# Mutational analysis of a minibinder against a DUF4265 protein

The target is a DUF4265 domain-containing protein from Gammaproteobacteria.

Target sequence: MPQTKLEVELPESDWHNYGSETLWATHVEGDIYRIDNVPVFAYGLACGDQVRVVIEEGRGFPVVEEVTSGGGHSTYRLMMPSRRGAENNPEFERYWKPLEEIGCSFEGHDATVIAIDVPPHADIYQAYSLLQAGEDNGVWSFEEGHCGHQLKG

Starting minibinder: NSENETTTFTYIFKTKDKEYIATVELTQKEINKGFFLNLRLKIRRELRPQLTVDEMLMLMNELRKLR

Backbone model:
């Protein structure tokens, strides 16, 4: 199935200036698509989620309306304290490597906001602890965009 | 001077068994430049010493409502 771009409207934010972001997706059926990459700014959305879209005149891509089925991924984002992102950043690499080893991936190599995907098979508790370790050591601040993992409660 | 003035906010995080209270201060600068982001970050950091990792994940999910 060929990929297409979707647009996600972003509500007014106090920490970034984007009104929307684009995501890659694969058509599933009807007006349903599956998200193929990691949202950077959107809340409540993760890679692997299925979403309903609408076609709006004047928009270059279908617009995400709602999540229809969770994919079991979680989304986190790192706010980097320096102007460097992940590229050529040994301190980032040191704290990132354990997350990669448990199956996480990231997008935003040249950005100071880095999106993190935690796939369903990765231990969300371990991922949280590793994210916290980076924050404890001043490598990043982090927050959750969406938790699609089942929690113990 | 006024940028250094602080305002205190209280957040109550409830689990099925316990109630946790975060009291955090934000400077006027932090309020003007990312109020909800700074609020969420400070609440999480304030409560962290009292919470398990499981409770922290629950807290983070609740804090997304502060937007």
């Amino acid at each position: 199935m060929p990929q297409t771009k979707l647009e996600v409207e972003l509500p007014e934010s106090d920490w970034h200036n984007y009104g929307s972001e684009t995501l890659w997706a694969t058509h599933v059926e009807g007006d349903i698509y599956r998200i193929d990459n990691v949202p950077v700014f959107a809340y409540g959305l993760a890679c692997g989620d299925q979403v309903r879209v609408v076609i709006e005149e004047g928009r270059g891509f279908p617009v995400v309306e709602e999540v229809t089925s969770g994919g079991g991924h979680s989304t986190y984002r790192l706010m980097m304290p320096s102007r460097r992102g992940a590229e050529n950043n040994p301190e980032f690499e040191r704290y990132w490597k354990p997350l990669e080893e448990i199956g996480c991936s990231f997008e935003g190599h040249d950005a100071t906001v880095i999106a993190i995907d935690v796939p369903p098979h990765a231990d969300i508790y371990q991922a949280y602890s590793l994210l916290q370790a980076g924050e404890d050591n001043g490598v990043w601040s982090f927050e959750e965009g969406h938790c699609g993992h089942q929690l113990k409660g | 001077n006024s940028e250094n003035e602080t305002t205190t906010f209280t957040y109550i995080f409830k689990t099925k068994d316990k109630e946790y209270i975060a009291t955090v201060e934000l400077t006027q600068k932090e309020i003007n430049k990312g109020f909800f982001l700074n609020l969420r970050l400070k609440i999480r950091r304030e409560l962290r010493p009292q919470l398990t990792v499981d409770e922290m994940l629950m807290l983070m999910n609740e804090l997304r409502k502060l937007r």

All structures and binding effects described here are computed predictions, not measurements.

## 1. Met56→Phe

With Met56→Phe, in the binder's third helix, predicted binding is sharply reduced. Methionine lies against the target's Tyr128, whereas the mutant cannot be placed reliably on the target. A rigid ring may fit poorly where a flexible, nonpolar chain can adapt. The starting design remains the running best.

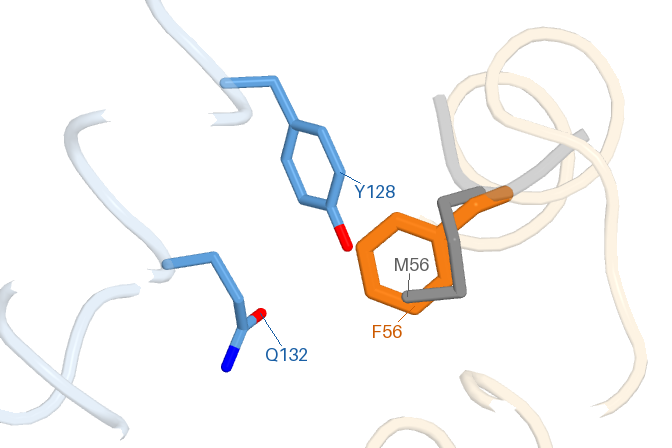
Met56→Phe near the target's Tyr128 and Gln132, with the old side chain gray, the new one orange and target residues blue. These views use one predicted model apiece and draw its polar contacts as dashes; the text counts only contacts that most of the models share.

## 2. Met58→Tyr and Arg64→Asp

These third-helix mutations leave predicted binding essentially unchanged and are not kept. Tyr58 reaches the target's Leu151, where methionine had no stable contact. Asp64 only grazes the target's Glu144, giving up arginine's salt bridge to it and its contacts with Tyr43 and Gly145. Gain and loss may cancel.

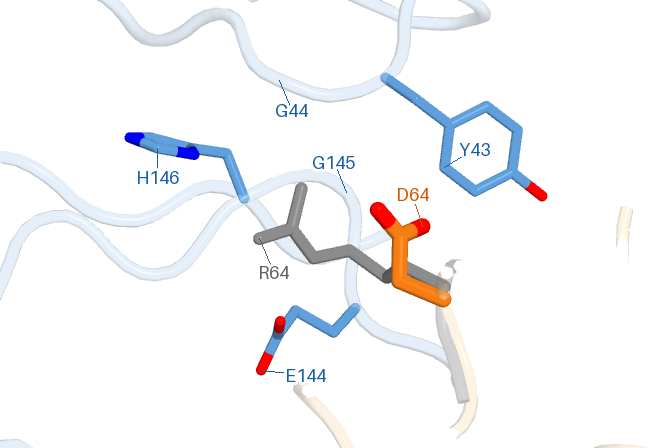
Arg64→Asp beside the target's Tyr43, Glu144 and Gly145.

## 3. Leu57→Ser

Leu57→Ser falls far behind in the prediction and is discarded. Leucine, in the third helix, nestles against the target's Tyr125, Tyr128 and Leu151; serine instead hydrogen-bonds to the target's Glu144. Some distant bonds from the binder's backbone to the target's Asp14 also disappear. A small polar group probably cannot replace the hydrophobic packing.

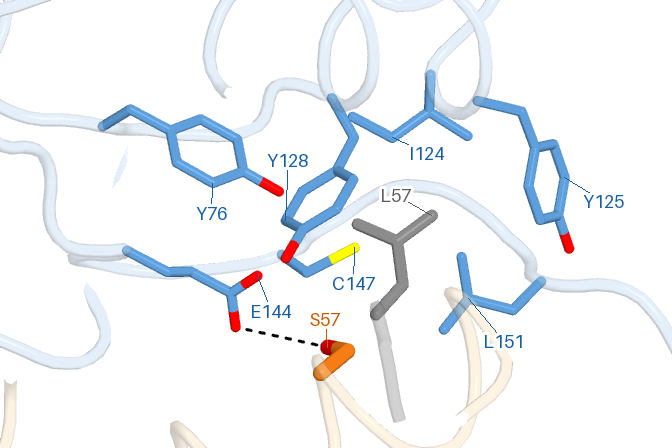
Leu57→Ser among the target's Tyr125, Tyr128, Glu144 and Leu151.

## 4. Leu57→Ile and Met60→Ala

This pair improves predicted binding and becomes the running best. Ile57 keeps the target's Tyr128 and Leu151, exchanging Tyr125 for Cys147. One turn along the helix, Ala60 touches only the target's Glu144, whereas methionine also met Tyr76, Tyr128, Phe142 and Glu143. Less bulk might let the helix settle better, but neither mutation is tested alone.

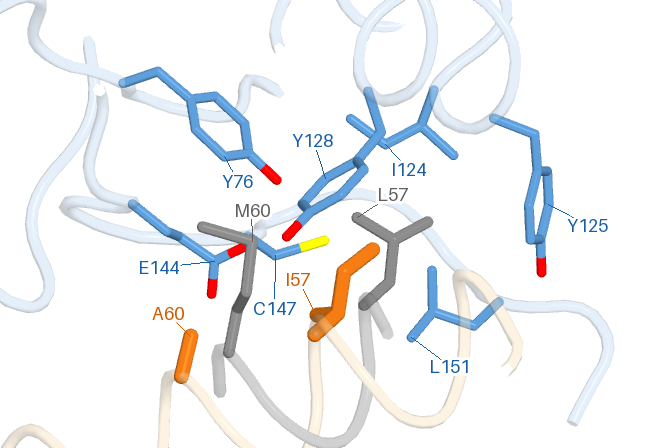
Leu57→Ile and Met60→Ala near the target's Tyr128, Glu144, Cys147 and Leu151.

## 5. Asn61→Ser

Predicted binding stays about level with Asn61→Ser, so the running best stands. Both polar side chains merely brush the target's Glu144, suggesting that this third-helix position contributes little.

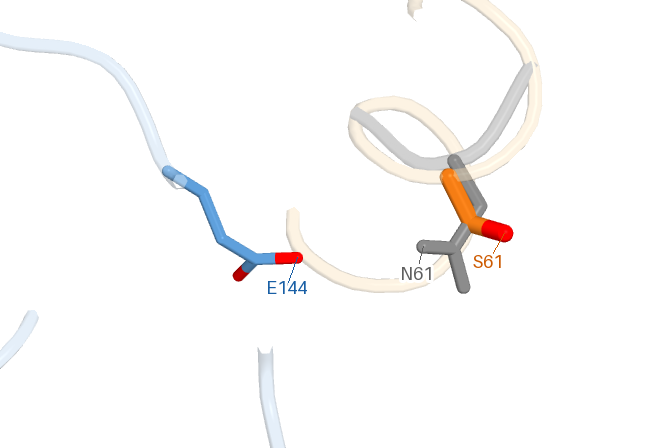
Asn61→Ser beside the target's Glu144.

## 6. Arg44→Lys

Arg44→Lys, in the second helix, comes out ahead in the prediction and is carried forward. Lysine preserves the salt bridge to the target's Glu135 and the hydrogen bond to the Phe142 backbone, but loses arginine's bond to Gln132 and its packing on Phe142. A compact amine evidently suffices here, although the contacts do not explain the gain.

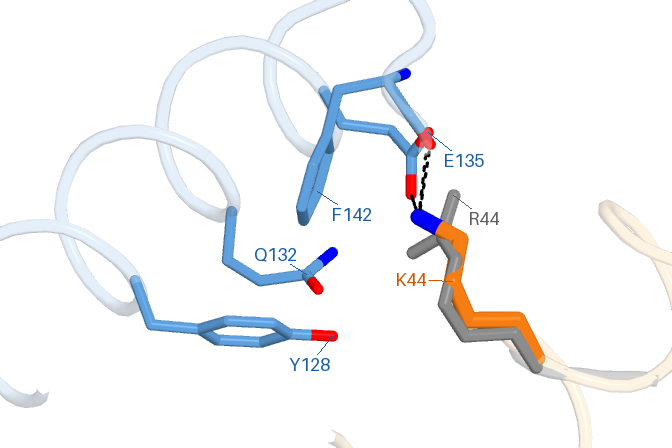
Arg44→Lys with the target's Gln132, Glu135 and Phe142.

## 7. Arg48→Lys and Met56→Gln

Together, Arg48→Lys and Met56→Gln greatly reduce predicted binding, and both are dropped. Lys48, in the second helix, retains contact with the target's Gln132 and the salt bridge to Asp136. Gln56 still meets the target's Tyr128, while the binder's Asp54 loses hold of the target's Gly153. A polar amide may be a poor partner for the tyrosine ring, though this mutant cannot separate the two effects.

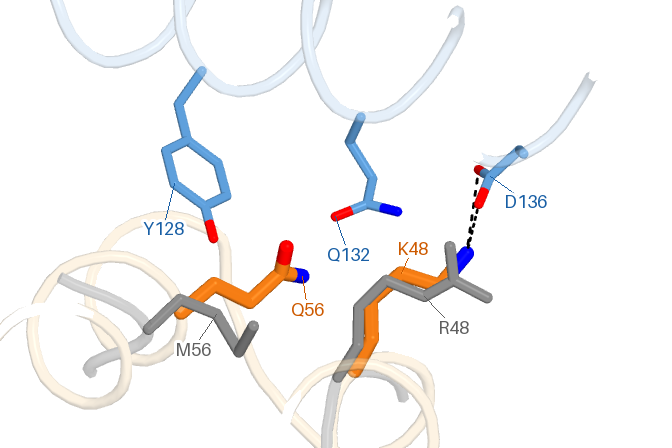
Arg48→Lys and Met56→Gln near the target's Tyr128, Gln132 and Asp136.

## 8. Arg40→Pro, Arg45→Phe and Asp54→Gln

This triple mutant trails far behind in the prediction and is set aside; no dependable complex emerges. In the running best, Arg40 bonds to the target's Tyr43 and Glu143, Arg45 to its Glu135 and Ser141, and Asp54 to its Tyr125 and Gly153 backbone. Removing these charges could be costly, and proline may also distort the second helix.

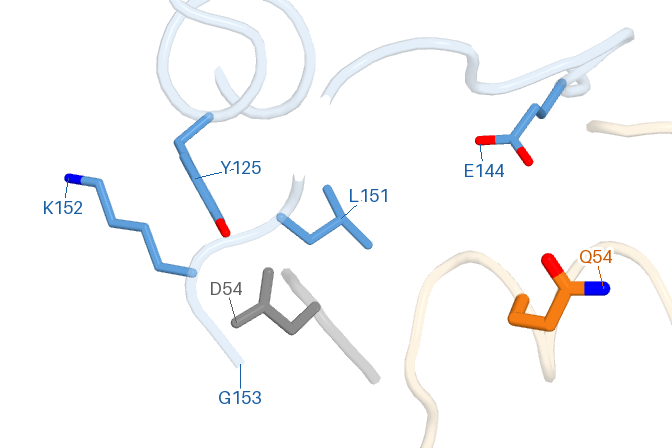
Asp54→Gln, overlaid on the earlier design's pose, near the target's Tyr125 and Gly153.

## 9. Arg40→Lys and Val53→Glu

Predicted binding drops steeply with these mutations, which are not retained. The model finds no convincing binding mode. Lys40 keeps the charge but may not reproduce arginine's bonds to both Tyr43 and Glu143 of the target. Glu53 puts a carboxylate where valine, in the third helix, rests on the target's Tyr125 and Tyr128. Either change could be responsible.

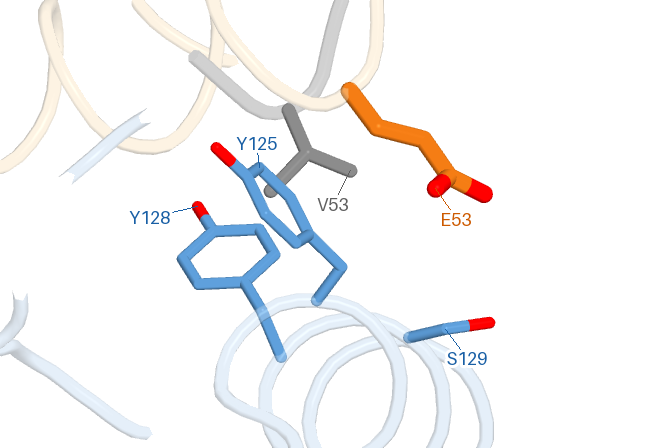
Val53→Glu beside the target's Tyr125, Tyr128 and Ser129.

## 10. Lys29→Arg

Lys29→Arg ends up far behind the running best in the prediction and is abandoned. Lys29, in the first helix, has no persistent target contact, yet the mutant's placement becomes uncertain. The contacts offer no explanation.

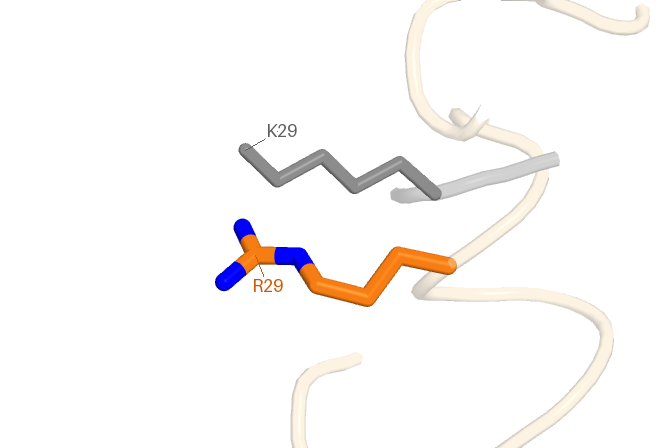
Lys29→Arg, overlaid on the earlier design's pose, with no target residue close enough to draw.

## 11. Phe36→Gln and Asp54→Gln

The two glutamines reduce predicted binding and are not adopted. Gln36, early in the second helix, keeps phenylalanine's packing and backbone bond with the target's Asp14. Gln54 touches the target's Leu151 but forfeits aspartate's hydrogen bonds to Tyr125 and Gly153. Those lost bonds are a plausible cause, though an effect of Gln36 cannot be excluded.

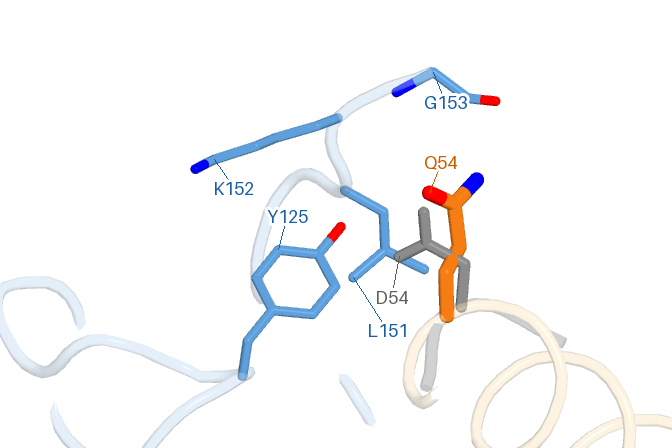
Asp54→Gln with the target's Tyr125, Leu151, Lys152 and Gly153.

## 12. Phe35→Met and Phe36→Trp

Phe35→Met and Phe36→Trp make little difference to predicted binding, and the running best is unchanged. Both positions still bond to the target's Asp14 through their backbones, and Trp36 lies against it as phenylalanine did. Reliance on main-chain atoms probably explains the tolerance.

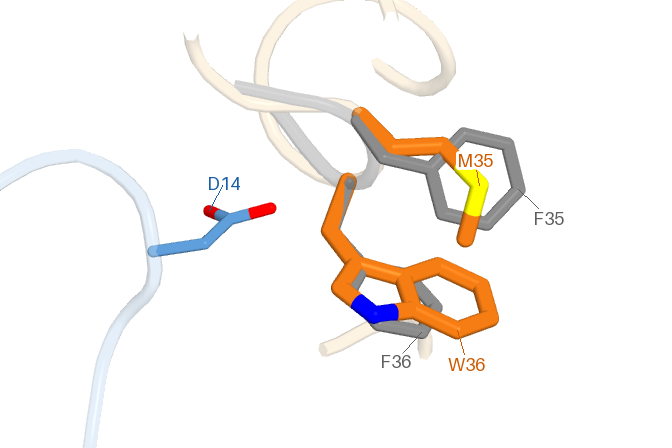
Phe35→Met and Phe36→Trp beside the target's Asp14.

## 13. Arg64→Gly and Arg67→Lys

This mutant comes out behind in the prediction and is not pursued. Gly64 scarcely reaches the target's Tyr43 and loses arginine's bonds to Glu144 and Gly145. The terminal Lys67 lets go of the target's Pro11. Since the Asp64 mutant held level without the salt bridge, the cause may be glycine's weak helix propensity, the change at 67, or the absence of a compensating contact like that of Tyr58.

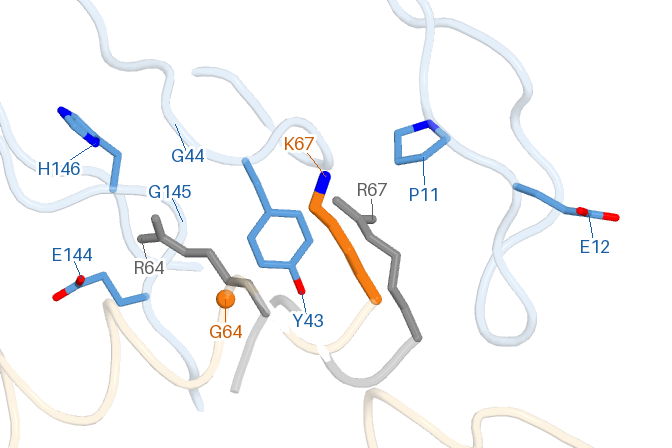
Arg64→Gly and Arg67→Lys near the target's Pro11, Tyr43, Glu144 and Gly145.

## 14. Lys44→Met, Arg48→Lys and Arg67→Phe

Predicted binding is much reduced by this combination, which gives no trustworthy pose and is discarded. Methionine cannot make Lys44's bonds to the target's Glu135 and Phe142 backbone, a plausible but unisolated cause. Lys48 conserves the charge facing the target's Asp136, while Phe67 replaces the arginine resting on its Pro11.

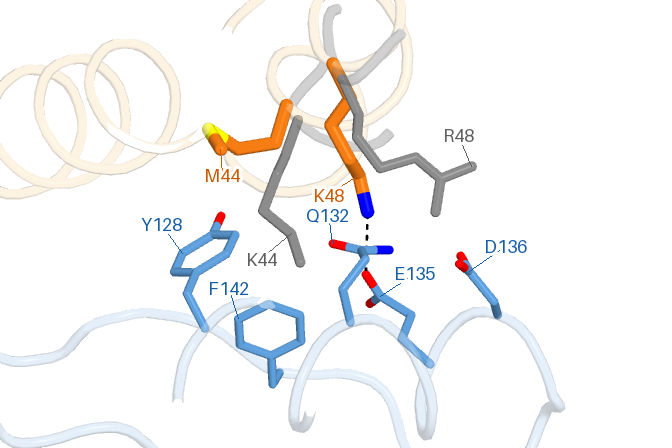
Lys44→Met and Arg48→Lys near the target's Glu135, Asp136 and Phe142.

## 15. Arg48→Lys, Met58→Arg and Asn61→Ser

With these mutations, predicted binding is improved, and all enter the running best. Lys48 keeps arginine's contacts with the target's Gln132 and Asp136, and Ser61 still only skims its Glu144. Unlike methionine, Arg58 lies along the target's Leu151 and hydrogen-bonds to the Lys152 backbone. The binder's Ile57 also picks up the target's Tyr125. The new contacts may explain the gain, although Arg58 is never tested alone. Tolerance of Lys48 here suggests that its partner mutations caused the losses in mutants 7 and 14.

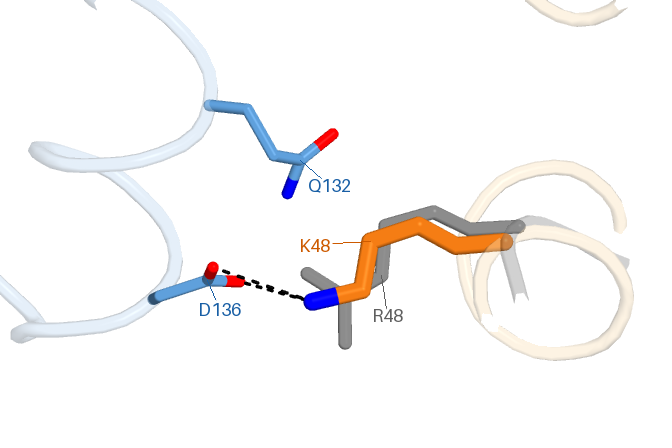
Arg48→Lys beside the target's Gln132 and Asp136.

## 16. Leu41→Val

Leu41→Val puts the design far behind in the prediction and is not kept. Leucine extends from the second helix to the target's Met79; with valine, the complex is no longer modelled with confidence. The shorter, β-branched side chain may fall short of Met79 and suit the helix less well.

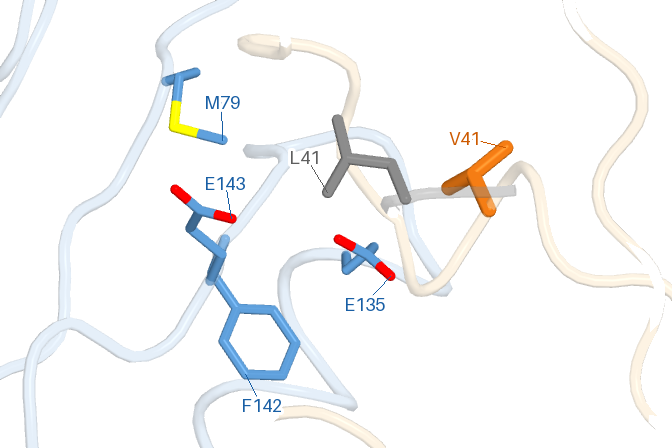
Leu41→Val, overlaid on the earlier design's pose, near the target's Met79 and Phe142.

## The final design and what the target favors

Mutant 15 is the best overall, far ahead of the start in predicted binding and with a confidently modelled interface. It carries Arg44→Lys, Arg48→Lys, Leu57→Ile, Met58→Arg, Met60→Ala and Asn61→Ser.

Final sequence: NSENETTTFTYIFKTKDKEYIATVELTQKEINKGFFLNLRLKIKRELKPQLTVDEMIRLASELRKLR

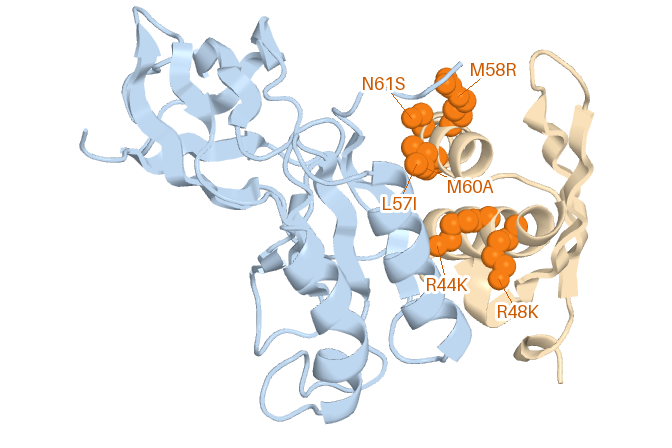
The final complex, with the target pale blue, the binder pale orange and side chains that differ from the start as orange spheres.

The predictions favor a second helix with positive side chains at 40, 44, 45 and 48, facing the target's Glu143, Glu135 and Asp136. Lysine is preferred to arginine at 44, either serves at 48, and Leu41 covers the target's Met79. Binder residues 34 to 37 hold the target's Asp14 through their backbone, leaving some side-chain freedom at 35 and 36.

On the third helix, the predictions favor nonpolar Val53, Met56 and Ile57 against the target's patch around Tyr125 and Tyr128, with alanine sufficient at 60. The binder's Asp54, Arg58 and Arg64 add polar links to the target's Tyr125, Lys152 backbone and Glu144, respectively.

The clearest changes to avoid are valine at 41, phenylalanine at 56, serine at 57 and, for no evident reason, arginine at 29. On the weaker evidence of combined mutations, the predictions also disfavor replacing Arg40 or Asp54, removing the charge at 44 or 45, polar residues at 53 or 56, and glycine at 64.